User: The target is bacterial large ribosomal subunit protein uL22: MLVKASASHLPITPRKVQLVAFAIKHMKPAEAVTVLSYLNKNAASYLMKVIMQAVANAKNNHHLAPESLSFDQIIITKGMTLKRFNAGARGRGKPYQRLRSHVTVILKSRPEDDQPLVGPTPPTPITPIKKSKSKK

The starting nanobody, numbered sequentially, is: QVQLVESGGGLVQAGGSLRLSCVVSGSFSKTDIMGWYRQAPGKQRELVAAINSEGDTMYVDSVKGRFTISKDNAKKTVYLQMNSLKPEDTADYFCNLERGPHPPSDVWGQGTQVTVSS

The predicted pose of the binder on its target:
């Protein structure tokens, strides 16, 4: 089951949000919120709020335990809201744009009990394969 | 198709320095994000540093000011300069590459061991 939340027109570039998403993509959502809360970056604050909304949606609307959630996908797309021209660049040279971001966080409920830890857990094959790759 | 090969690990005394390298074979794109993770025995793998195609960097707090991530696009190499090493930095260090935005996928290296003796 997938649960999502999104935010549009965030005043931060997609590349900066992508970097923060890269840092937490292997964490459980609750752990990611904690880590993001003490990063001193605007992109972390925006991503944290979208994650918190997705977790709240899963809990309140679908009655899923936050610990049963994992990241399915973090989608970051660009939006453009501002144009600036460099005064010395041939008048109507290439516009200098300030990019904004659209962020969608998609969480999945964990259908299996073999709970591989998100993040830097060694790949210990301690879990028997209940039905390997059956979700495809 | 894409492979990552780490090197530069080894044994070093506390306060010393090491430079890790991660060479990318295959295609390398501007949308890719690269980073270093580490895993100490009995602990979870954690992010150490990351760099995007525009050169923005991020570090975990425990290494900020001591470690520097950089890249050389001509050599298809990402570096981790580790200064002022501490025994708690002892771990296997893994290079990670996140490819493209659709769908995003990870490539991992085999790892290189860093041991910091006190």
């Amino acid at each position: 089951m997938l649960v999502k939340a999104s935010a549009s027109h965030l005043p931060i570039t997609p590349r900066k949000v992508q970097l923060v998403a890269f840092a937490i993509k292997h964490m459980k959502p609750a752990e990611a919120v904690t880590v993001l809360s003490y990063l001193n970056k605007n992109a972390a604050s925006y991503l944290m709020k979208v994650i918190m909304q997705a977790v709240a949606n899963a809990k309140n609307n679908h009655h899923l335990a936050p610990e049963s959630l994992s990241f399915d996908q973090i989608i970051i797309t660009k939006g453009m809201t501002l144009k600036r021209f460099n005064a010395g660049a041939r008048g109507r040279g290439k516009p200098y744009q300030r990019l904004r971001s659209h962020v969608t966080v998609i969480l999945k409920s964990r259908p299996e009990d073999d709970q591989p830890l998100v993040g830097p857990t060694p790949p210990t094959p301690i879990t028997p394969i209940k039905k390997s790759k059956s979700k495809k | 198709q894409v492979q990552l090969v780490e090197s530069g690990g080894g044994l070093v005394q506390a306060g010393g320095s090491l430079r890790l390298s991660c060479v990318v074979s295959g295609s390398f794109s501007k949308t890719d994000i690269m980073g270093w993770y580490r895993q100490a025995p009995g602990k979870q793998r954690e992010l150490v540093a990351a760099i995007n195609s525009e050169g923005d960097t991020m570090y975990v707090d425990s290494v900020k000011g001591r470690f520097t991530i950089s890249k050389d696009n001509a050599k298809k190499t990402v570096y981790l300069q580790m200064n002022s090493l501490k025994p708690e930095d002892t771990a296997d260090y893994f290079c990670n590459l996140e490819r493209g935005p659709h769908p995003p996928s990870d490539v991992w290296g085999q790892g290189t061991q860093v041991t910091v003796s006190s």

Every structure and effect on binding here is a computed estimate, not a measurement.

What does Asp106Leu do to the nanobody in the first round?

Advisor: It is predicted to be harmful, so the starting design remains the current lead. Asp106, in CDR3, forms a salt bridge with target Lys25 and a hydrogen bond with target His26. Leucine can make neither, which may explain why no reliable binding pose emerges.

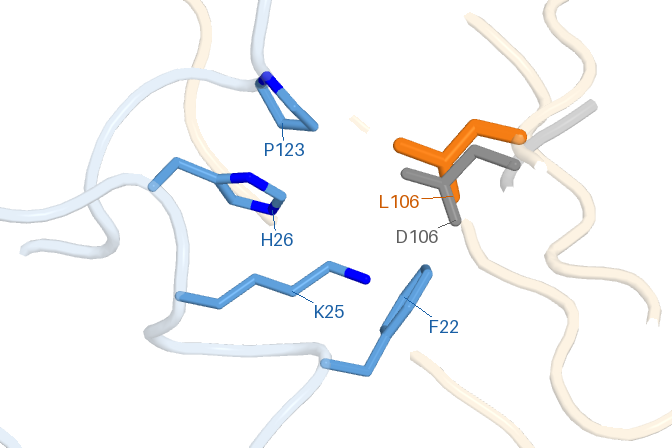
Asp106Leu is shown with the old side chain gray, the new one orange, and target residues including Lys25 and His26 blue. Here and below, any dashes link polar atoms that lie close in one sampled model; the text follows the consensus of the predictions, so the two can differ.

User: What about Met34Trp/Asn52Met?

Advisor: The pair is predicted to be harmless but brings no gain, and is dropped. CDR1 position 34 only grazes target Phe22 either way. In CDR2, Asn52 hydrogen-bonds to the backbone of target Arg15, whereas methionine rests against target Arg15, Gln18 and Leu19 in a shifted pose. That packing may offset the lost bond.

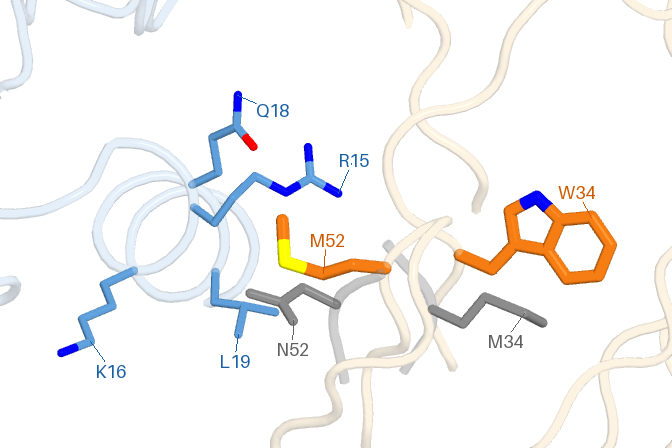
Met34Trp/Asn52Met appears with target Arg15, Lys16, Gln18 and Leu19.

User: How does Ile33Pro fare?

Advisor: This CDR1 substitution is predicted to be helpful and joins the current lead. Isoleucine touches target Gln18, Leu19 and Phe22, while proline keeps only Phe22. The contacts do not explain the gain; perhaps proline's ring holds the loop in a suitable shape.

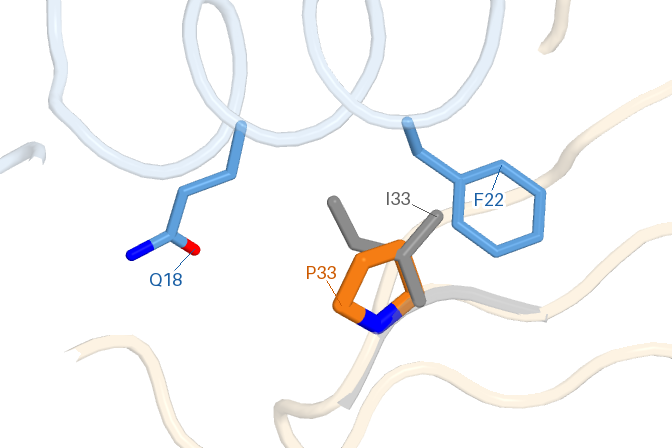
Ile33Pro is drawn with target Gln18 and Phe22.

User: And Thr31Asp/Asn96Tyr?

Advisor: Together they are predicted to be harmful, and neither is kept. CDR1 position 31 trades packing on target Arg15 for a salt bridge. In CDR3, Tyr96 retains asparagine's contacts with target Phe22 and Lys25 and also reaches His26. However, binder Tyr37 stops packing against target Phe22, and binder Asp106 loses its bond to target His26, suggesting that the larger ring crowds its neighbours.

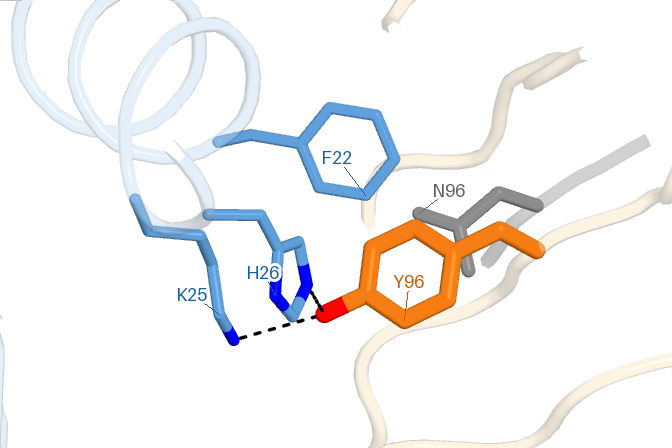
Asn96Tyr is shown beside target Phe22, Lys25 and His26.

User: What happens with Leu97Phe?

Advisor: The prediction is neutral, leaving the current lead unchanged. Leu97 in CDR3 has no lasting target contact, and phenylalanine only brushes target Phe22. Binder Pro33 picks up target Leu19 while binder Glu98 slips off target Phe22, possibly an even trade.

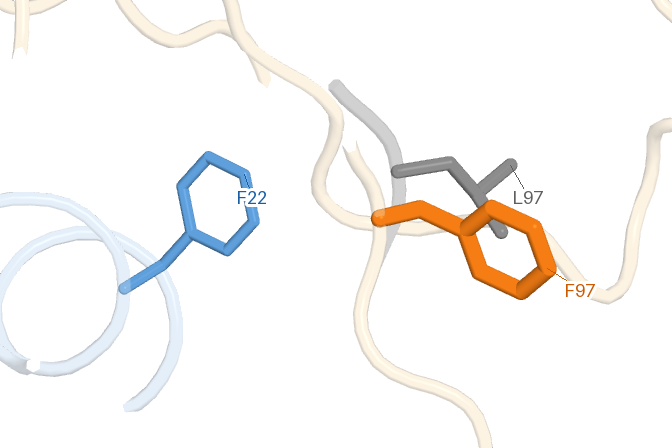
Leu97Phe appears with target Phe22.

User: What does a round with Gly35Ile/Met58Phe give?

Advisor: It is predicted to be very harmful and is discarded. Gly35 in CDR1 lies just against target Phe22, and Met58 in CDR2 covers target Leu19, Val20, Ala23, Leu39 and Lys41. The variant has no dependable pose. Added bulk may spoil the fit, but neither substitution can be blamed alone.

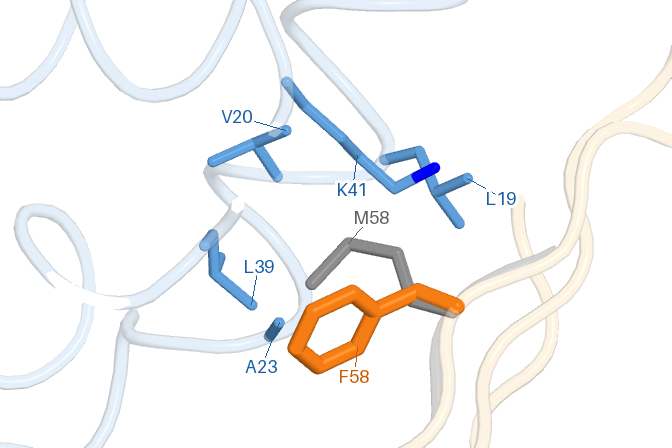
Met58Phe is overlaid on the earlier pose with target Leu19, Val20, Ala23, Leu39 and Lys41.

User: And Met58Tyr by itself?

Advisor: Tyrosine is predicted to be harmless, though not adopted. Of methionine's partners, it keeps only target Ala23 and Leu39. This largely hydrophobic patch apparently tolerates an aromatic ring without rewarding it.

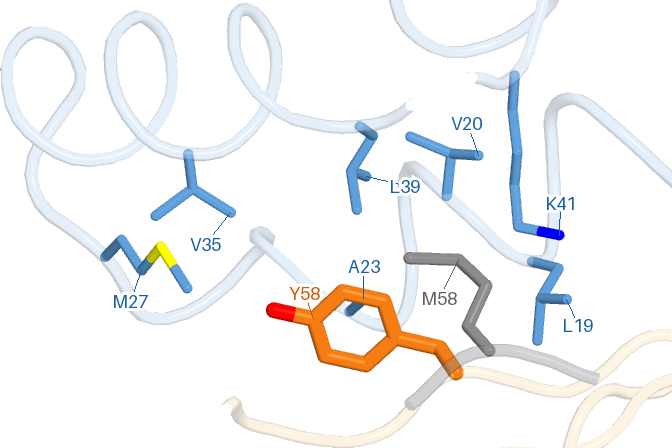
Met58Tyr is drawn with target residues including Leu19, Val20, Ala23 and Leu39.

User: How about Asp56Pro?

Advisor: A strongly harmful effect is predicted, so aspartate stays. This CDR2 residue forms a salt bridge with target Lys16, and with proline no convincing pose remains. Proline removes the charge and restricts the backbone, and either could matter.

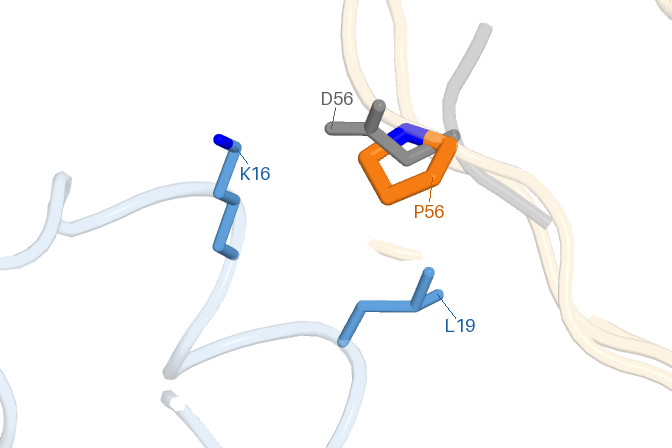
Asp56Pro is shown with target Lys16 and Leu19.

User: What about Asp56Glu?

Advisor: That one is predicted to be harmless, and the current lead stands. The longer glutamate gives up the salt bridge and only skims target Lys16 and Leu19. Meanwhile, binder Leu47 meets target Phe22 and binder Pro104 meets target Ile75. The bridge thus seems dispensable, which points toward backbone strain as the trouble with Pro56.

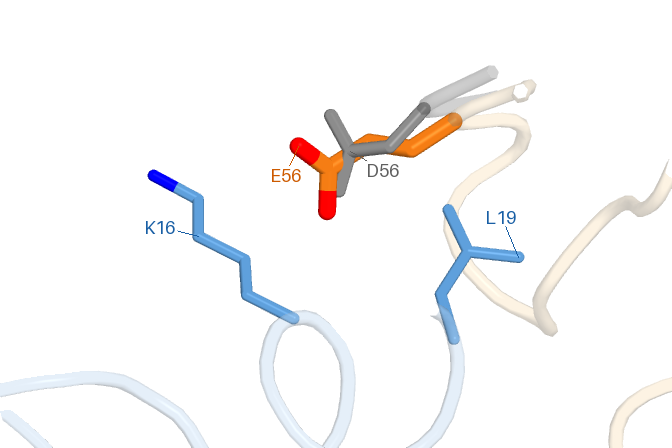
Asp56Glu appears with target Lys16 and Leu19.

User: What comes of Met58Gln/Leu97Glu?

Advisor: The combination is predicted to be very harmful and is set aside. No trustworthy pose is found. Glutamine puts a polar amide where methionine covered the hydrophobic patch around target Leu19, while glutamate adds charge at a position with no stable target contact. Either could be responsible.

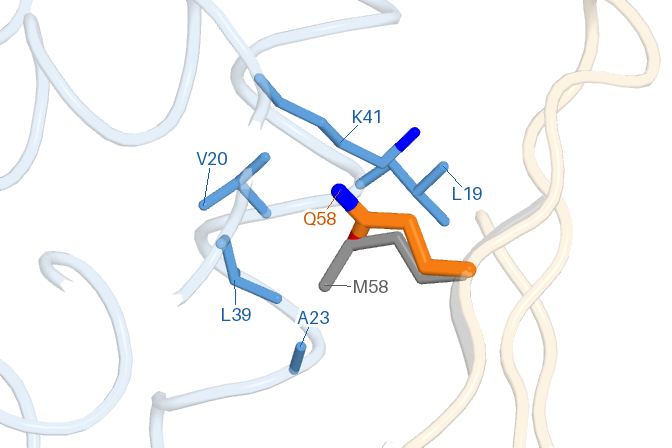
Met58Gln is overlaid on the earlier pose with target Leu19, Val20, Ala23, Leu39 and Lys41.

User: And Asp32Asn/Met58Ile?

Advisor: This pair is predicted to be helpful, and both enter the current lead alongside Pro33. CDR1 position 32 has no consistent target contact before or after. Ile58 keeps target Leu19, Val20, Ala23 and Lys41 but leaves Leu39. Binder Pro33 gains target Leu19, and binder Asn96 loses its hydrogen bond to target Lys25. A stiffer, branched hydrophobe may suit the patch, although the credit cannot be separated from Asn32.

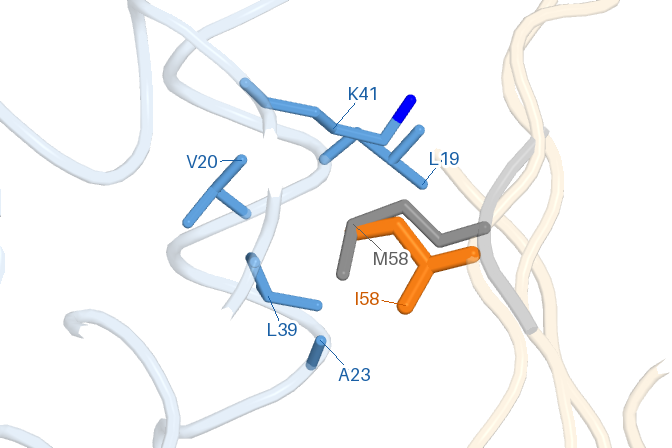
Met58Ile is shown with target Leu19, Val20, Ala23, Leu39 and Lys41.

User: What does Gly35Gln do?

Advisor: It is predicted to be severely harmful, so glycine remains. Gly35 sits at the edge of target Phe22, and glutamine leaves no credible pose. There is probably little room for a side chain here.

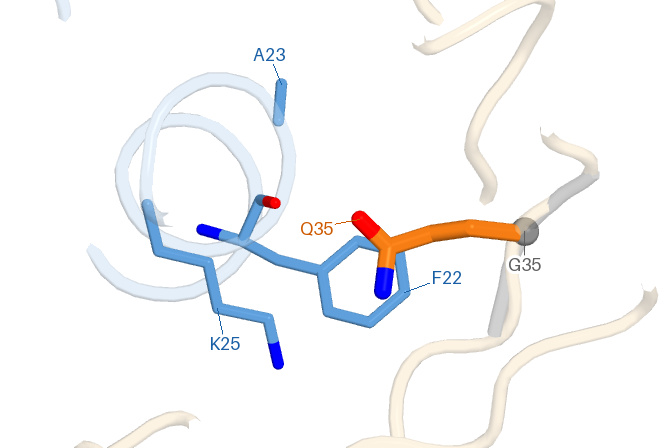
Gly35Gln is overlaid on the earlier pose with target Phe22, Ala23 and Lys25.

User: How does Pro33Val compare?

Advisor: Valine is predicted to be harmful and is not kept. It adds target Gln18 to proline's contacts with Leu19 and Phe22, while binder Leu47 gains target Phe22 and binder His102 gains target Thr77. Extra contacts do not account for the decline. Proline's advantage over both isoleucine and valine suggests that loop shape matters more.

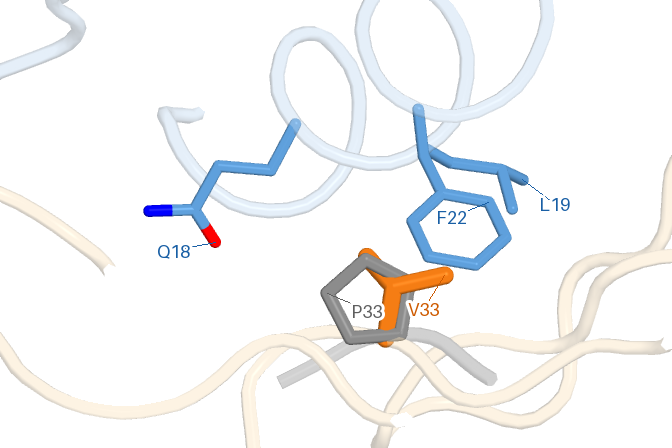
Pro33Val appears with target Gln18, Leu19 and Phe22.

User: What about Pro104Ser?

Advisor: This CDR3 substitution is predicted to be very helpful and is carried forward. Proline only grazes target Gln73, and serine has no persistent target contact, so the gain looks indirect. Binder Glu98 now hydrogen-bonds to target Gln18, while binder Pro101 forms a backbone-to-backbone hydrogen bond with target Ile74 and rests against Ile75. Releasing proline's constraint plausibly lets the loop settle along this target strand.

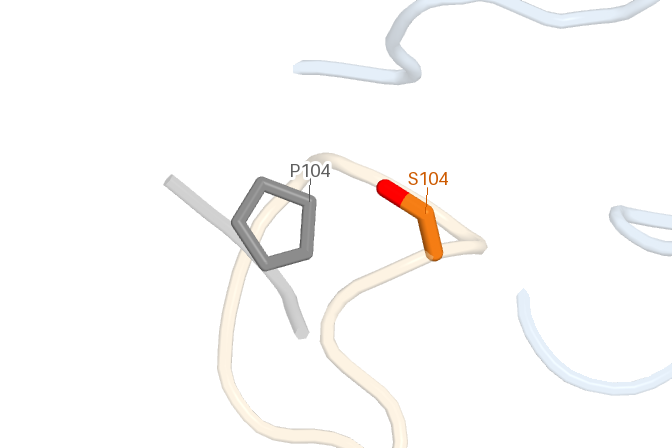
Pro104Ser is shown with the old binder overlaid on the new pose and no target residue near enough to draw.

User: And Asn52Gln?

Advisor: The predicted effect is very harmful, and the current lead keeps asparagine. Asn52 bonds to the backbone of target Arg15 and lies against target Leu19; glutamine yields no reliable pose. Its extra carbon may misplace the amide. Length alone seems an unlikely cause, since methionine is tolerated in an earlier pair.

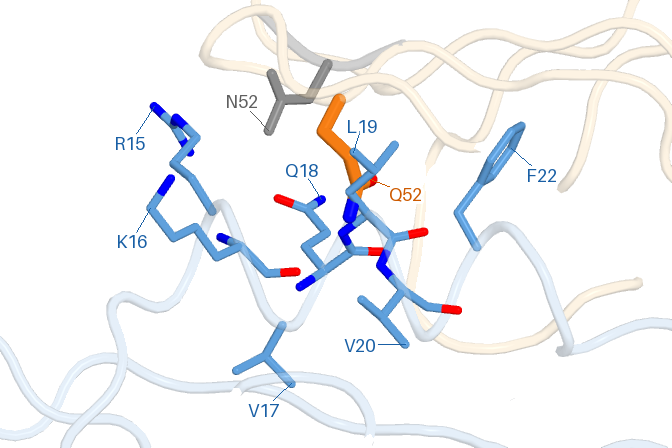
Asn52Gln is overlaid on the earlier pose with target residues including Arg15, Gln18 and Leu19.

User: How does the round with Thr31Asp/Pro103Thr go?

Advisor: It is predicted to be harmful, and both are dropped. Asp31 again forms a salt bridge with target Arg15. In CDR3, Pro103 touches target Lys25 and Phe71, whereas threonine keeps Lys25 and hydrogen-bonds to the backbone of target Ile74. The pose moves: binder Pro101 leaves target Ile74 and Ile75 for Ile76, and binder Glu98 loses target Gln18. Despite other added contacts, this alignment may fit less well, though Asp31 could also contribute.

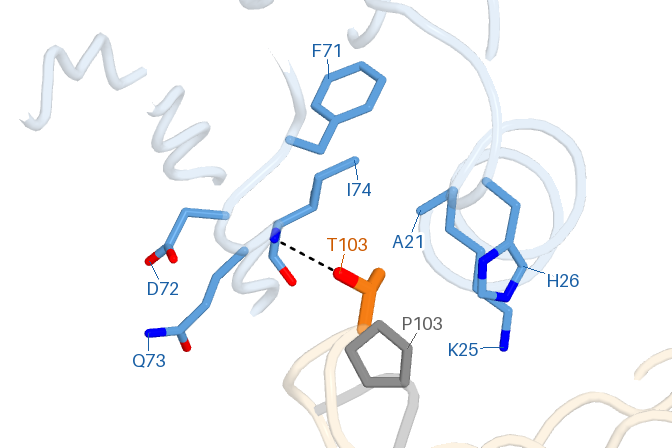
Pro103Thr is drawn with target residues including Lys25, Phe71 and Ile74.

User: What does His102Asn change?

Advisor: It is predicted to be harmless, with no gain to carry forward. Both residues at this CDR3 position hydrogen-bond to the backbone of target Asp72. Only histidine lies against target Gln73, so that contact seems to add little.

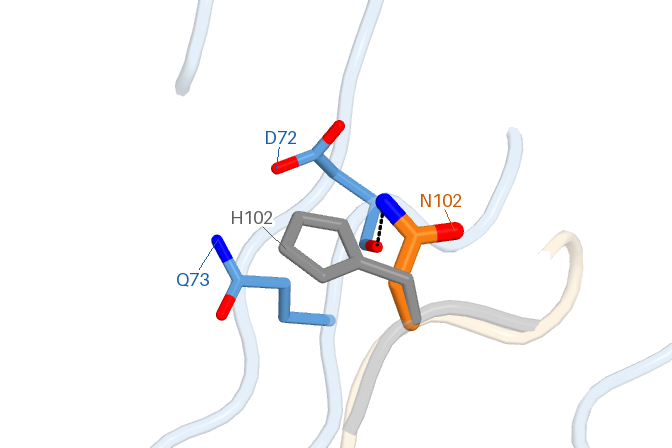
His102Asn appears with target Asp72 and Gln73.

User: And Gly35Leu?

Advisor: Leucine is predicted to be harmful, so glycine stays. It presses on target Phe22, which glycine merely brushes, and the binder shifts. New contacts form with target Leu19, Ala23 and Lys25, but binder Pro33 loses target Gln18 and Leu19, and binder Tyr37 loses target His26. Bulk here again seems to disturb the fit.

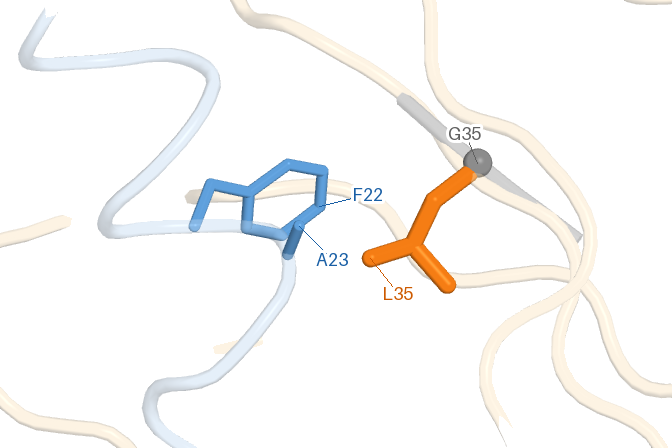
Gly35Leu is shown with target Phe22 and Ala23, the old binder overlaid on the new pose.

User: Which design is best overall, and what does this target want?

Advisor: The best carries Asp32Asn/Ile33Pro/Met58Ile/Pro104Ser and is predicted to bind far better than the start, with a confidently modelled interface: QVQLVESGGGLVQAGGSLRLSCVVSGSFSKTNPMGWYRQAPGKQRELVAAINSEGDTIYVDSVKGRFTISKDNAKKTVYLQMNSLKPEDTADYFCNLERGPHPSSDVWGQGTQVTVSS

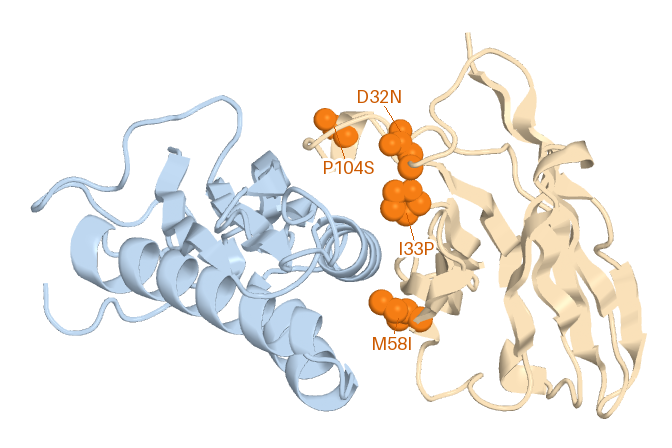
The whole complex shows the target in pale blue, the binder in pale orange and the substituted side chains as orange spheres.

The predictions favor a close fit around target Phe22, using binder Pro33, Ala50 and Asn96, with Gly35 leaving room. They favor a hydrophobic side chain such as isoleucine at binder position 58, over target Leu19, Val20 and Ala23. The framework contributes too: Tyr37 and Trp108 meet target His26, and Leu47 meets target Ala23.

Among polar contacts, they favor acidic binder Glu98 and Asp106 facing target Lys25, and the short amide of binder Asn52 at the backbone of target Arg15. Binder position 56 accepts either acid, and 102 accepts histidine or asparagine. CDR3 does best with Ser104, in a shape that brings Pro101 against the target strand at Ile74.

The predictions argue against bulk at binder position 35, glutamine at 52, proline at 56 and leucine at 106. Added contacts alone are a poor guide, since several variants gain them and still fare worse.